Mutations at the interface between an antibody Fv and archaeal Spt4

The target was the transcription elongation factor Spt4 from a Thermoprotei archaeon. The chosen site poses a mixed chemical problem. A flexible, arginine-rich stretch at the start of the chain calls for acidic and hydrogen-bonding partners, while the neighboring strands and loops offer greasy and aromatic surface that calls for nonpolar ones. A binder must serve both at once. No laboratory measurements informed this section: structures and binding outcomes alike were computed, and whether any of these designs binds is unknown.

Spt4 sequence: MPRREPLSSFLACRRCKALFSVPQKSEEPIRCPYCGSTDVSDDWEGLVIIADVNSLIAQRLNIKRPGYYAIKVR

Starting Fv sequence (VH, then VL): VH: QVQLQETGGGLVQPGGSMKISCVTSGFPFELSLMSWVRQSPGKGLEWVAEIDNFVRGRTTYYAPSVKGRFTVSRDDSQNMVYLQMNNLRAEDTGIYYCAQSGILEDYFQYWGQGTTVTVSS VL: DIVLTQTPLTLPVSPGQRATISCRASQSVTYSGDSYLNWYQQKPGQPPKLLVHAGSNLASGVPARFSGSGSGTDFTLTIHPVEPEDFATYYCQQDYANPLTFGGGTKLEIK

Computed backbone of the complex, before any changes:
């Protein structure tokens, strides 16, 4: 197995759509690193990567921070 | 447009400490894996440490030769990476490069010019 | 640790000729068809420069005379034809497992 976690294993925040990885070692609730929500899912589809929040795509999607975002989160 | 610049190197005695820094611009630093790689005539290129982005938990890893002595950190608001080096040894002597891996990659896409650390009596 | 052994250590060639540099890994760095083996060029006084990633993908701006090939434990960087600006030291590097490791380097020299 390669050393870094693939994007397909990331969790998605239902509140802000951000994708993120989580360490396996924590006993604490999993939180979105963007908004702090514990309402997260492993069932998501579609990927948008926003590197520049001033881009037209970021403005149309109302995305304020660089990151990986799911199109749909269930 | 991409820039990485290391600073803070110099001469230090064995057992001493030193902190080196890397200031960056021109790439999405918040989404980058950042690494320190050193080079010496005797040992060639050696990966030293890495610190991942915040969505991957800012996870750090260290080469066995430096683990417990070196601490990598980052300041995303200033686009900076740091390496605190304690209990330095002669074999830590070398040029220290700051390197950036892309948003989804592990290989070293951009490198700074390096800062020289010399550990000698 | 995955040890990368480069051969030869020094490679004399004339401009216009083919240079072939080998990197052998102590264990496979290929997983599910993807290779975790990269190549860098370094000239004196400069940092390394990425040439090839994932075994065979040329980095942006790298001339087509460079090519990477191989899988598993055996990888090759080929330069054909060698140009005067290609005389430099070449390193392989694996990003399959921690610790990340580099080969010892191959110095390409004018014959």
């Amino acid at each position: 197995m390669p050393r870094r976690e693939p994007l397909s294993s990331f969790l998605a925040c239902r509140r802000c759509k951000a994708l993120f990885s989580v360490p396996q070692k924590s006993e604490e609730p999993i939180r979105c690193p963007y908004c702090g929500s514990t309402d997260v899912s492993d069932d998501w589809e579609g990927l948008v990567i926003i590197a520049d929040v001033n881009s037209l795509i970021a403005q149309r999607l109302n995305i304020k921070r660089p990151g990986y975002y799911a199109i749909k989160v269930r | 447009q991409v820039q990485l610049q290391e600073t803070g190197g110099g001469l230090v005695q064995p057992g001493g400490s030193m902190k080196i820094s890397c200031v960056t611009s021109g790439f999405p630093f918040e989404l980058s894996l950042m690494s320190w790689v050193r080079q010496s005539p005797g040992k060639g290129l050696e990966w030293v440490a890495e610190i991942d982005n915040f969505v991957r938990g800012r996870t750090t890893y260290y080469a066995p030769s430096v683990k417990g002595r070196f601490t990598v950190s980052r300041d995303d608001s200033q686009n900076m990476v740091y390496l605190q080096m304690n209990n330095l040894r002669a074999e830590d002597t070398g040029i220290y490069y700051c390197a950036q891996s892309g948003i989804l990659e592990d290989y070293f896409q951009y490198w700074g010019q390096g800062t020289t650390v010399t550990v000698s009596s | 640790d995955i040890v990368l052994t480069q051969t030869p250590l020094t490679l004399p060639v004339s401009p216009g000729q083919r240079a072939t540099i080998s990197c052998r890994a102590s264990q496979s760095v290929t997983y599910s068809g993807d290779s975790y083996l990269n190549w860098y060029q370094q000239k004196p006084g400069q940092p390394p420069k990425l040439l090839v990633h994932a075994g065979s993908n040329l980095a942006s701006g790298v001339p087509a005379r460079f090519s990477g090939s191989g899988s598993g434990t055996d990888f090759t960087l080929t330069i054909h034809p060698v140009e005067p600006e290609d005389f430099a030291t070449y390193y392989c590097q694996q990003d399959y497992a921690n610790p990340l490791t580099f080969g010892g380097g191959t110095k390409l020299e004018i014959k």

Binder residues carry the prefix H: (heavy chain) or L: (light chain), and residues without a prefix belong to Spt4. Numbering runs sequentially along each chain and does not follow an antibody scheme.

In the starting model, H:E50, H:D52 and H:D106 formed salt bridges with R3 and R4. H:L31, H:V55, H:I103 and H:L104 covered a nonpolar surface that included L7, I49 and Y68, and H:F54 lay over P33, Y34 and R65. The light chain held the first residues of Spt4, with L:Y31, L:Y36 and L:Y96 around M1 and P2, and L:N98 and L:L100 at R3. Each variant below was compared with the working design, the best found up to that point.

1. The first variant combined the mutations H:L31→N (CDR-H1) and L:D95→P (CDR-L3). It was strongly disfavored by the calculation, and the working design stood. H:L31 had rested against P66, G67 and Y68, whereas L:D95 had only grazed R3. The variant's placement was too uncertain for new contacts to be read. A polar asparagine probably suited the nonpolar surface less well than leucine, but the two mutations were not separated.

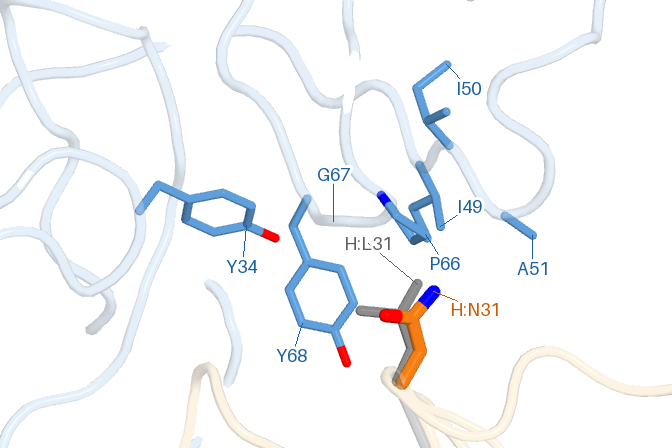
Close-up of H:L31→N laid onto the earlier design's pose, with the old side chain in gray, the new one in orange and Spt4 residues, including P66, G67 and Y68, in blue. Here and below, any dashes link polar atoms that lie close in one sampled model; the text goes by what most predictions agree on, which may be fewer bonds.

2. The next variant carried one mutation in CDR-H1, H:P28→A. The calculation saw essentially no change, and the mutation was not carried forward. Proline had touched A51, and the smaller alanine still did. Elsewhere H:F54 lost its contact with R65. The small nonpolar contact at A51 apparently did not depend on proline's extra bulk.

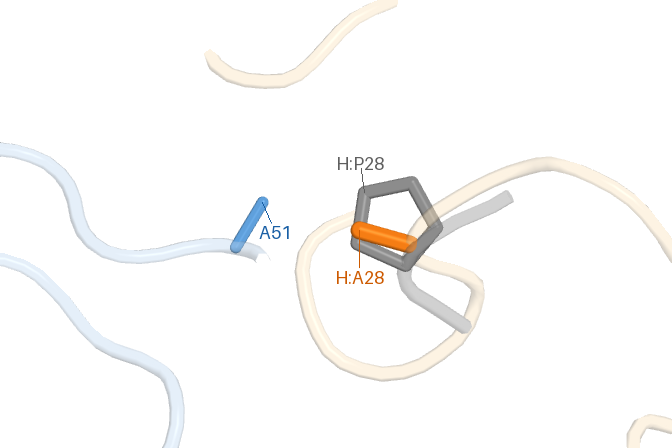
Close-up of H:P28→A beside A51.

3. In CDR-H3, H:D106→L was tested alone. The predicted outcome was level with the working design, which was retained. The aspartate had formed salt bridges with R3 and R4; leucine lost both but lay against the same two arginines. The backbone of L:D95 gained a hydrogen bond to R3, while H:L33 lost contact with R4, and H:F54 with P33 and R65. Nonpolar contact with the long arginine side chains may have offset the lost charge pairing.

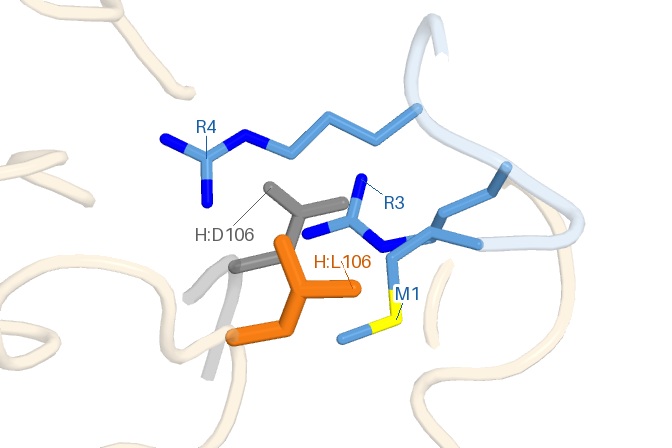
Close-up of H:D106→L with M1, R3 and R4.

4. Two heavy-chain mutations followed together, H:R56→L in CDR-H2 and H:D106→Y in CDR-H3. The modelled interface deteriorated greatly, and the working design was kept. H:R56 had sat near the like-charged R4, but it also lay against F10 and its side chain hydrogen-bonded to the backbone of E5. H:D106 had paired with R3 and R4. No reliable new pose emerged. Leucine cannot replace the hydrogen bond of H:R56, which may have contributed, although tyrosine at 106 could equally have been responsible.

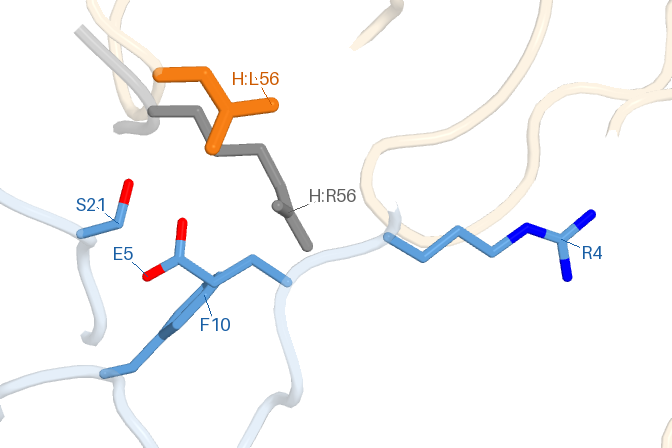
Close-up of H:R56→L with R4, E5, F10 and S21.

5. This variant joined H:L31→F, H:R56→L and L:Y31→R. It was disfavored by a wide margin, so nothing was carried forward. Before the change, H:L31 covered P66, G67 and Y68, H:R56 reached R4, F10 and the backbone of E5, and L:Y31 lay against M1 and P2. The model could not place the altered binder with confidence. One plausible contribution was the new positive charge at L:31, close to a basic part of Spt4, but the result cannot be assigned to any single mutation.

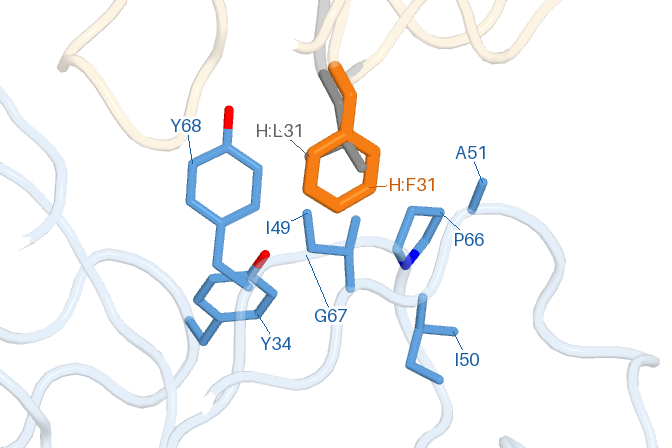
Close-up of H:L31→F laid onto the earlier design's pose, with Y34, I49, P66, G67 and Y68 among the residues drawn.

6. L:Y36→L, in CDR-L1, was made alone. It left the prediction practically unchanged, and the working design remained in place. Tyrosine had lain against P2; leucine made no lasting contact with Spt4. Three heavy-chain contacts also disappeared: H:L31 with Y68, H:F54 with P33 and H:V55 with Y34. The aromatic contact with P2 therefore seemed to contribute little by itself.

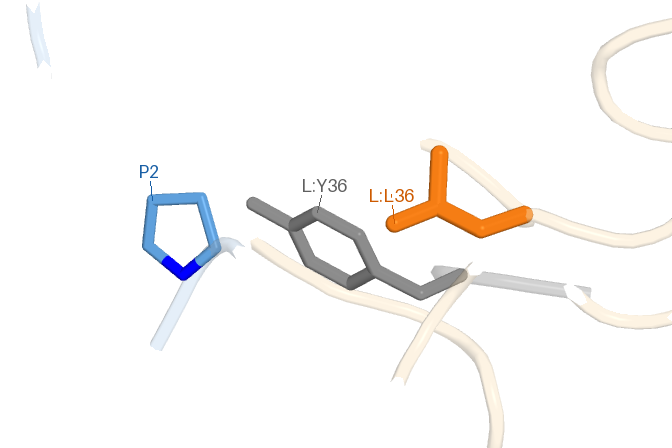
Close-up of L:Y36→L beside P2.

7. Three heavy-chain mutations came together: H:L31→G, H:V55→R and H:I103→M. The calculation disfavored the combination heavily, and the working design was unchanged. H:V55 had filled space beside F20, Y34 and Y68 while its backbone bonded to S21. H:L31 had covered P66, G67 and Y68, and H:I103 had touched I49 and Y68. The new contacts could not be determined with any certainty. Placing a charged arginine in nonpolar surroundings, alongside the loss of the leucine side chain, may explain much of the damage; the share due to methionine is unknown.

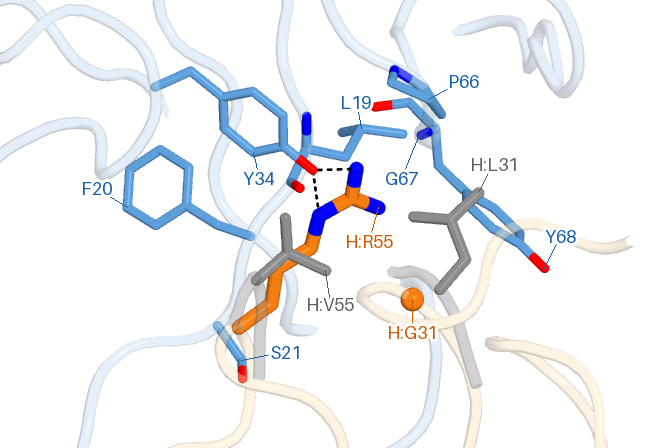
Close-up of H:V55→R and H:L31→G with F20, S21, Y34, P66 and Y68 among the residues drawn.

8. The mutations here were H:F54→M, H:R56→S and L:Y36→F. The predicted result was far poorer than the working design, which again stood. H:F54 had lain over P33, Y34 and R65, H:R56 had contacted R4, F10 and the backbone of E5, and L:Y36 had touched P2. The modelled pose was not dependable enough to show what replaced them. Serine is much shorter than arginine and probably could not span the same contacts, but the loss of the aromatic ring at 54 was not tested separately.

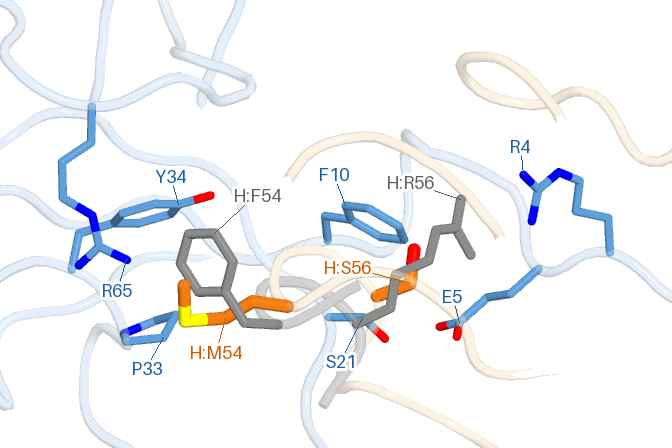
Close-up of H:R56→S and H:F54→M with R4, E5, F10, P33, Y34 and R65 among the residues drawn.

9. L:N98→P changed a single residue in CDR-L3. The modelled interface deteriorated, though less severely than in the worst variants, and the mutation was discarded. The asparagine side chain had hydrogen-bonded to R3; proline only lay against it. The likely reason is that proline's nonpolar side chain cannot supply that hydrogen bond.

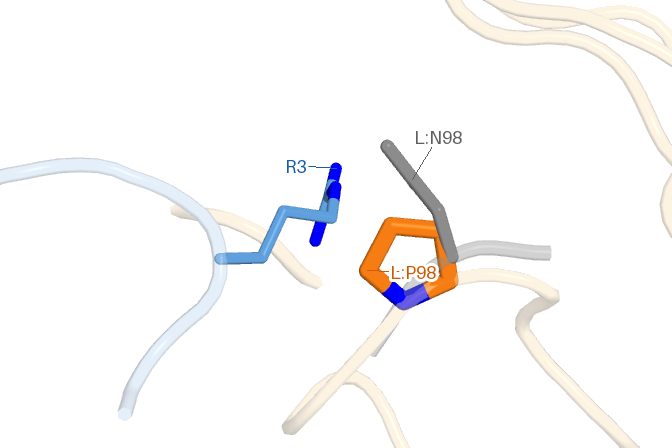
Close-up of L:N98→P beside R3.

10. H:L31→F, H:F54→P and H:V55→L were combined. This variant too was strongly disfavored by the calculation, leaving the working design as before. The original residues had covered P66, G67 and Y68 (H:L31), P33, Y34 and R65 (H:F54), and F20, Y34 and Y68 (H:V55). Their replacements could not be located confidently. All three remained nonpolar, so polarity does not account for the loss; altered size and shape may, but the three effects cannot be divided.

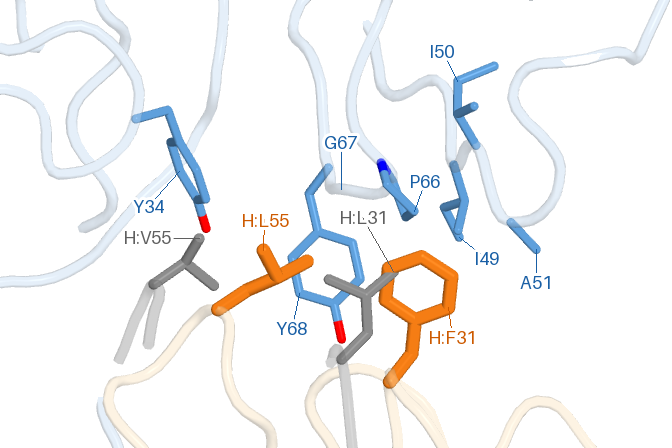
Close-up of H:V55→L and H:L31→F with Y34, I49, P66, G67 and Y68 among the residues drawn.

11. L:L100→W was a single mutation in CDR-L3. A large predicted loss followed, and leucine was kept. It had lain against R3, and no trustworthy pose was obtained with tryptophan. The much larger side chain may not have fitted beside R3, although the model does not show this directly.

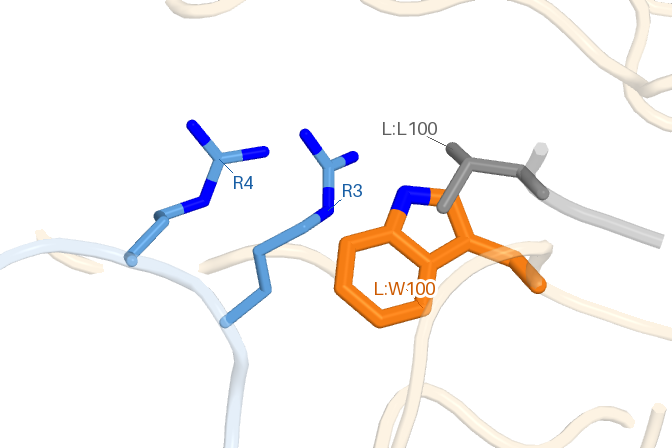
Close-up of L:L100→W with R3 and R4.

12. Two CDR-H2 mutations were paired, H:N53→E and H:R58→Y. The modelled interface improved, and both became part of the working design. H:N53 had made only marginal contact with Y68, whereas glutamate formed a salt bridge with R4. Residue 58 had no stable contact with Spt4 before or after. The backbone of H:V55 lost one hydrogen bond to S21, and H:L104 lost contact with I49. The new charge pairing is the clearest candidate for the gain, but a contribution from H:R58→Y cannot be excluded.

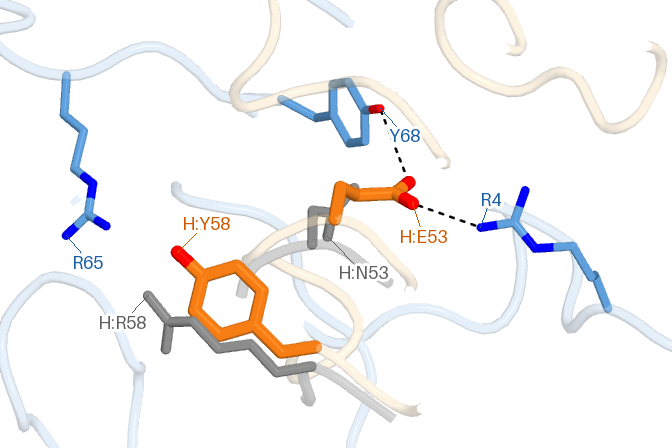
Close-up of H:N53→E and H:R58→Y with R4, R65 and Y68.

13. The new working design then received H:P28→T, H:E30→S and L:Y31→W. This combination was favored by the calculation and was carried forward in full. The threonine side chain hydrogen-bonded to the backbone of A51 and touched both A51 and P66. Serine at H:30 made less contact with P66 than glutamate had, and tryptophan at L:31 stayed against M1 and P2. H:E53 gained contact with Y68, while H:L31 lost contact with A51. Threonine's added polar group plausibly helped, but the three mutations were not tested apart.

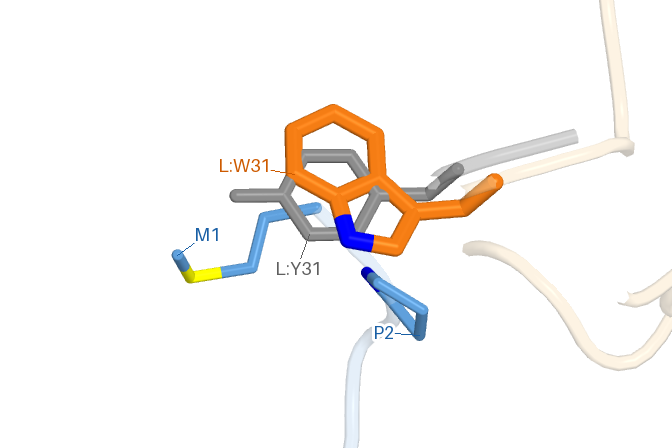
Close-up of L:Y31→W beside M1 and P2.

14. L:L100→Q revisited the light-chain position next to R3. The calculation placed it on a par with the working design, and it was not adopted. Glutamine touched R3 only lightly. The salt bridge from H:D106 to R3 and the hydrogen bond from L:N98 to R3 disappeared, while the backbone of L:D95 gained a hydrogen bond to R3. Since glutamine is closer to leucine in size than tryptophan is, bulk may matter more here than nonpolar character.

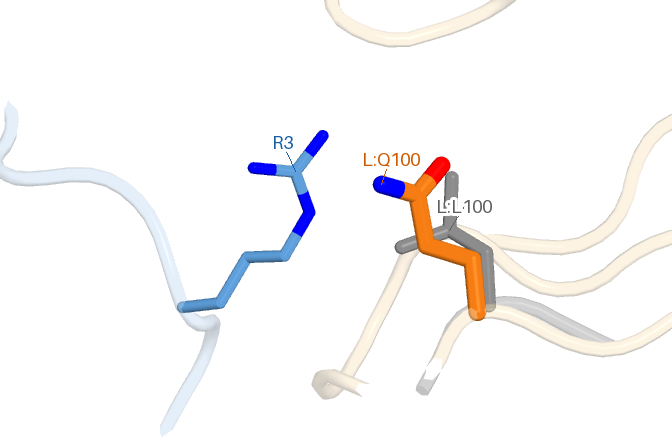
Close-up of L:L100→Q beside R3.

15. H:V55→P was made alone in CDR-H2. The modelled interface improved, and proline entered the working design. Its backbone kept the hydrogen bonding with the backbone of S21, and its side chain still touched Y68, but contacts with F20 and Y34 were lost. The backbone of neighboring H:R56 gained a hydrogen bond to S21. That bond may have helped, but the contacts do not fully explain the gain.

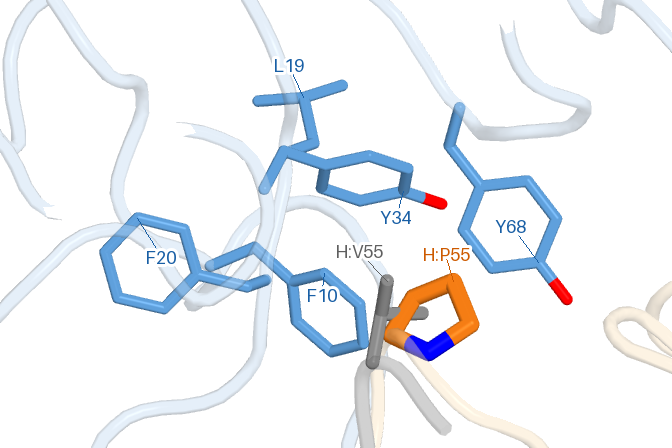
Close-up of H:V55→P with F10, L19, F20, Y34 and Y68.

16. The last variant combined H:L31→M, H:E53→D and H:R56→K. It was predicted to be far worse, and the working design from paragraph 15 was retained. Methionine kept the contacts with P66, G67 and Y68. Aspartate kept a hydrogen bond to Y68 but lost the salt bridge with R4. Lysine still touched F10 and gained a hydrogen bond to Y68, but lost those to S21 and the backbone of E5. H:L33 also lost contact with R4. The shorter acid at 53 probably reached R4 less well, though the lysine may have been as costly.

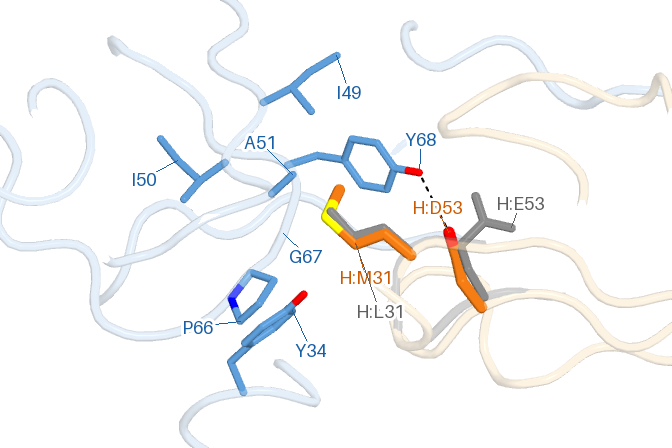
Close-up of H:L31→M and H:E53→D with Y34, I49, P66, G67 and Y68 among the residues drawn.

The overall best was therefore the variant of paragraph 15, strongly favored over the starting design by the calculation. It carried H:P28→T, H:E30→S, H:N53→E, H:V55→P, H:R58→Y and L:Y31→W.

Final Fv sequence (VH, then VL): VH: QVQLQETGGGLVQPGGSMKISCVTSGFTFSLSLMSWVRQSPGKGLEWVAEIDEFPRGYTTYYAPSVKGRFTVSRDDSQNMVYLQMNNLRAEDTGIYYCAQSGILEDYFQYWGQGTTVTVSS VL: DIVLTQTPLTLPVSPGQRATISCRASQSVTWSGDSYLNWYQQKPGQPPKLLVHAGSNLASGVPARFSGSGSGTDFTLTIHPVEPEDFATYYCQQDYANPLTFGGGTKLEIK

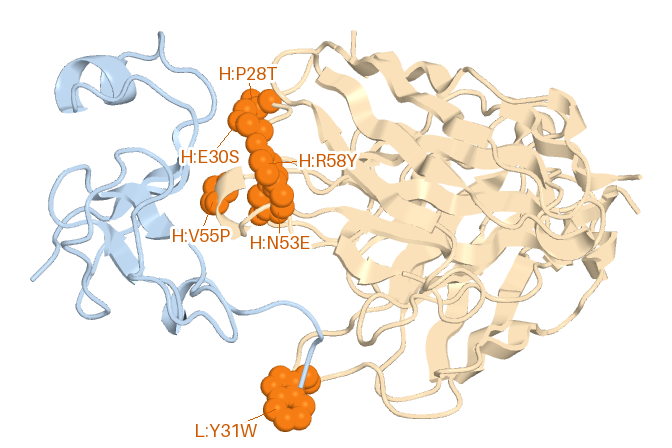
The whole final complex, with Spt4 in pale blue, the binder in pale orange and the side chains that differ from the start as orange spheres.

Taken together, the predictions favored a binder that met the arginines with acids and the strands with closely fitted nonpolar side chains. At R3 and R4, H:E50, H:D52 and H:E53 supplied the acidic partners. Glutamate at 53 arrived in a favored pair, and its shortening to aspartate belonged to a strongly disfavored trio. H:D106 was more tolerant, since leucine there cost nothing overall.

Around P66, G67 and Y68, leucine at H:31 was the safest choice: asparagine, glycine, phenylalanine and methionine all appeared in strongly disfavored variants, though never alone. H:F54 and H:R56 call for similar caution, because every replacement tried at either position belonged to such a combination. At H:55, proline was favored alone, while arginine and leucine appeared only in failed combinations. Threonine at H:28 was part of a favored set, and alanine there was neutral.

On the light chain, the predictions favored keeping the hydrogen-bonding asparagine at L:98 and avoiding tryptophan at L:100, where glutamine was tolerated. An aromatic residue at L:31 suited M1 and P2, whereas arginine there occurred in a failed combination; L:Y36 could become leucine without predicted loss. H:L33, H:L104 and L:Y96 also contacted Spt4 but were never varied, so their importance remains an inference from the model.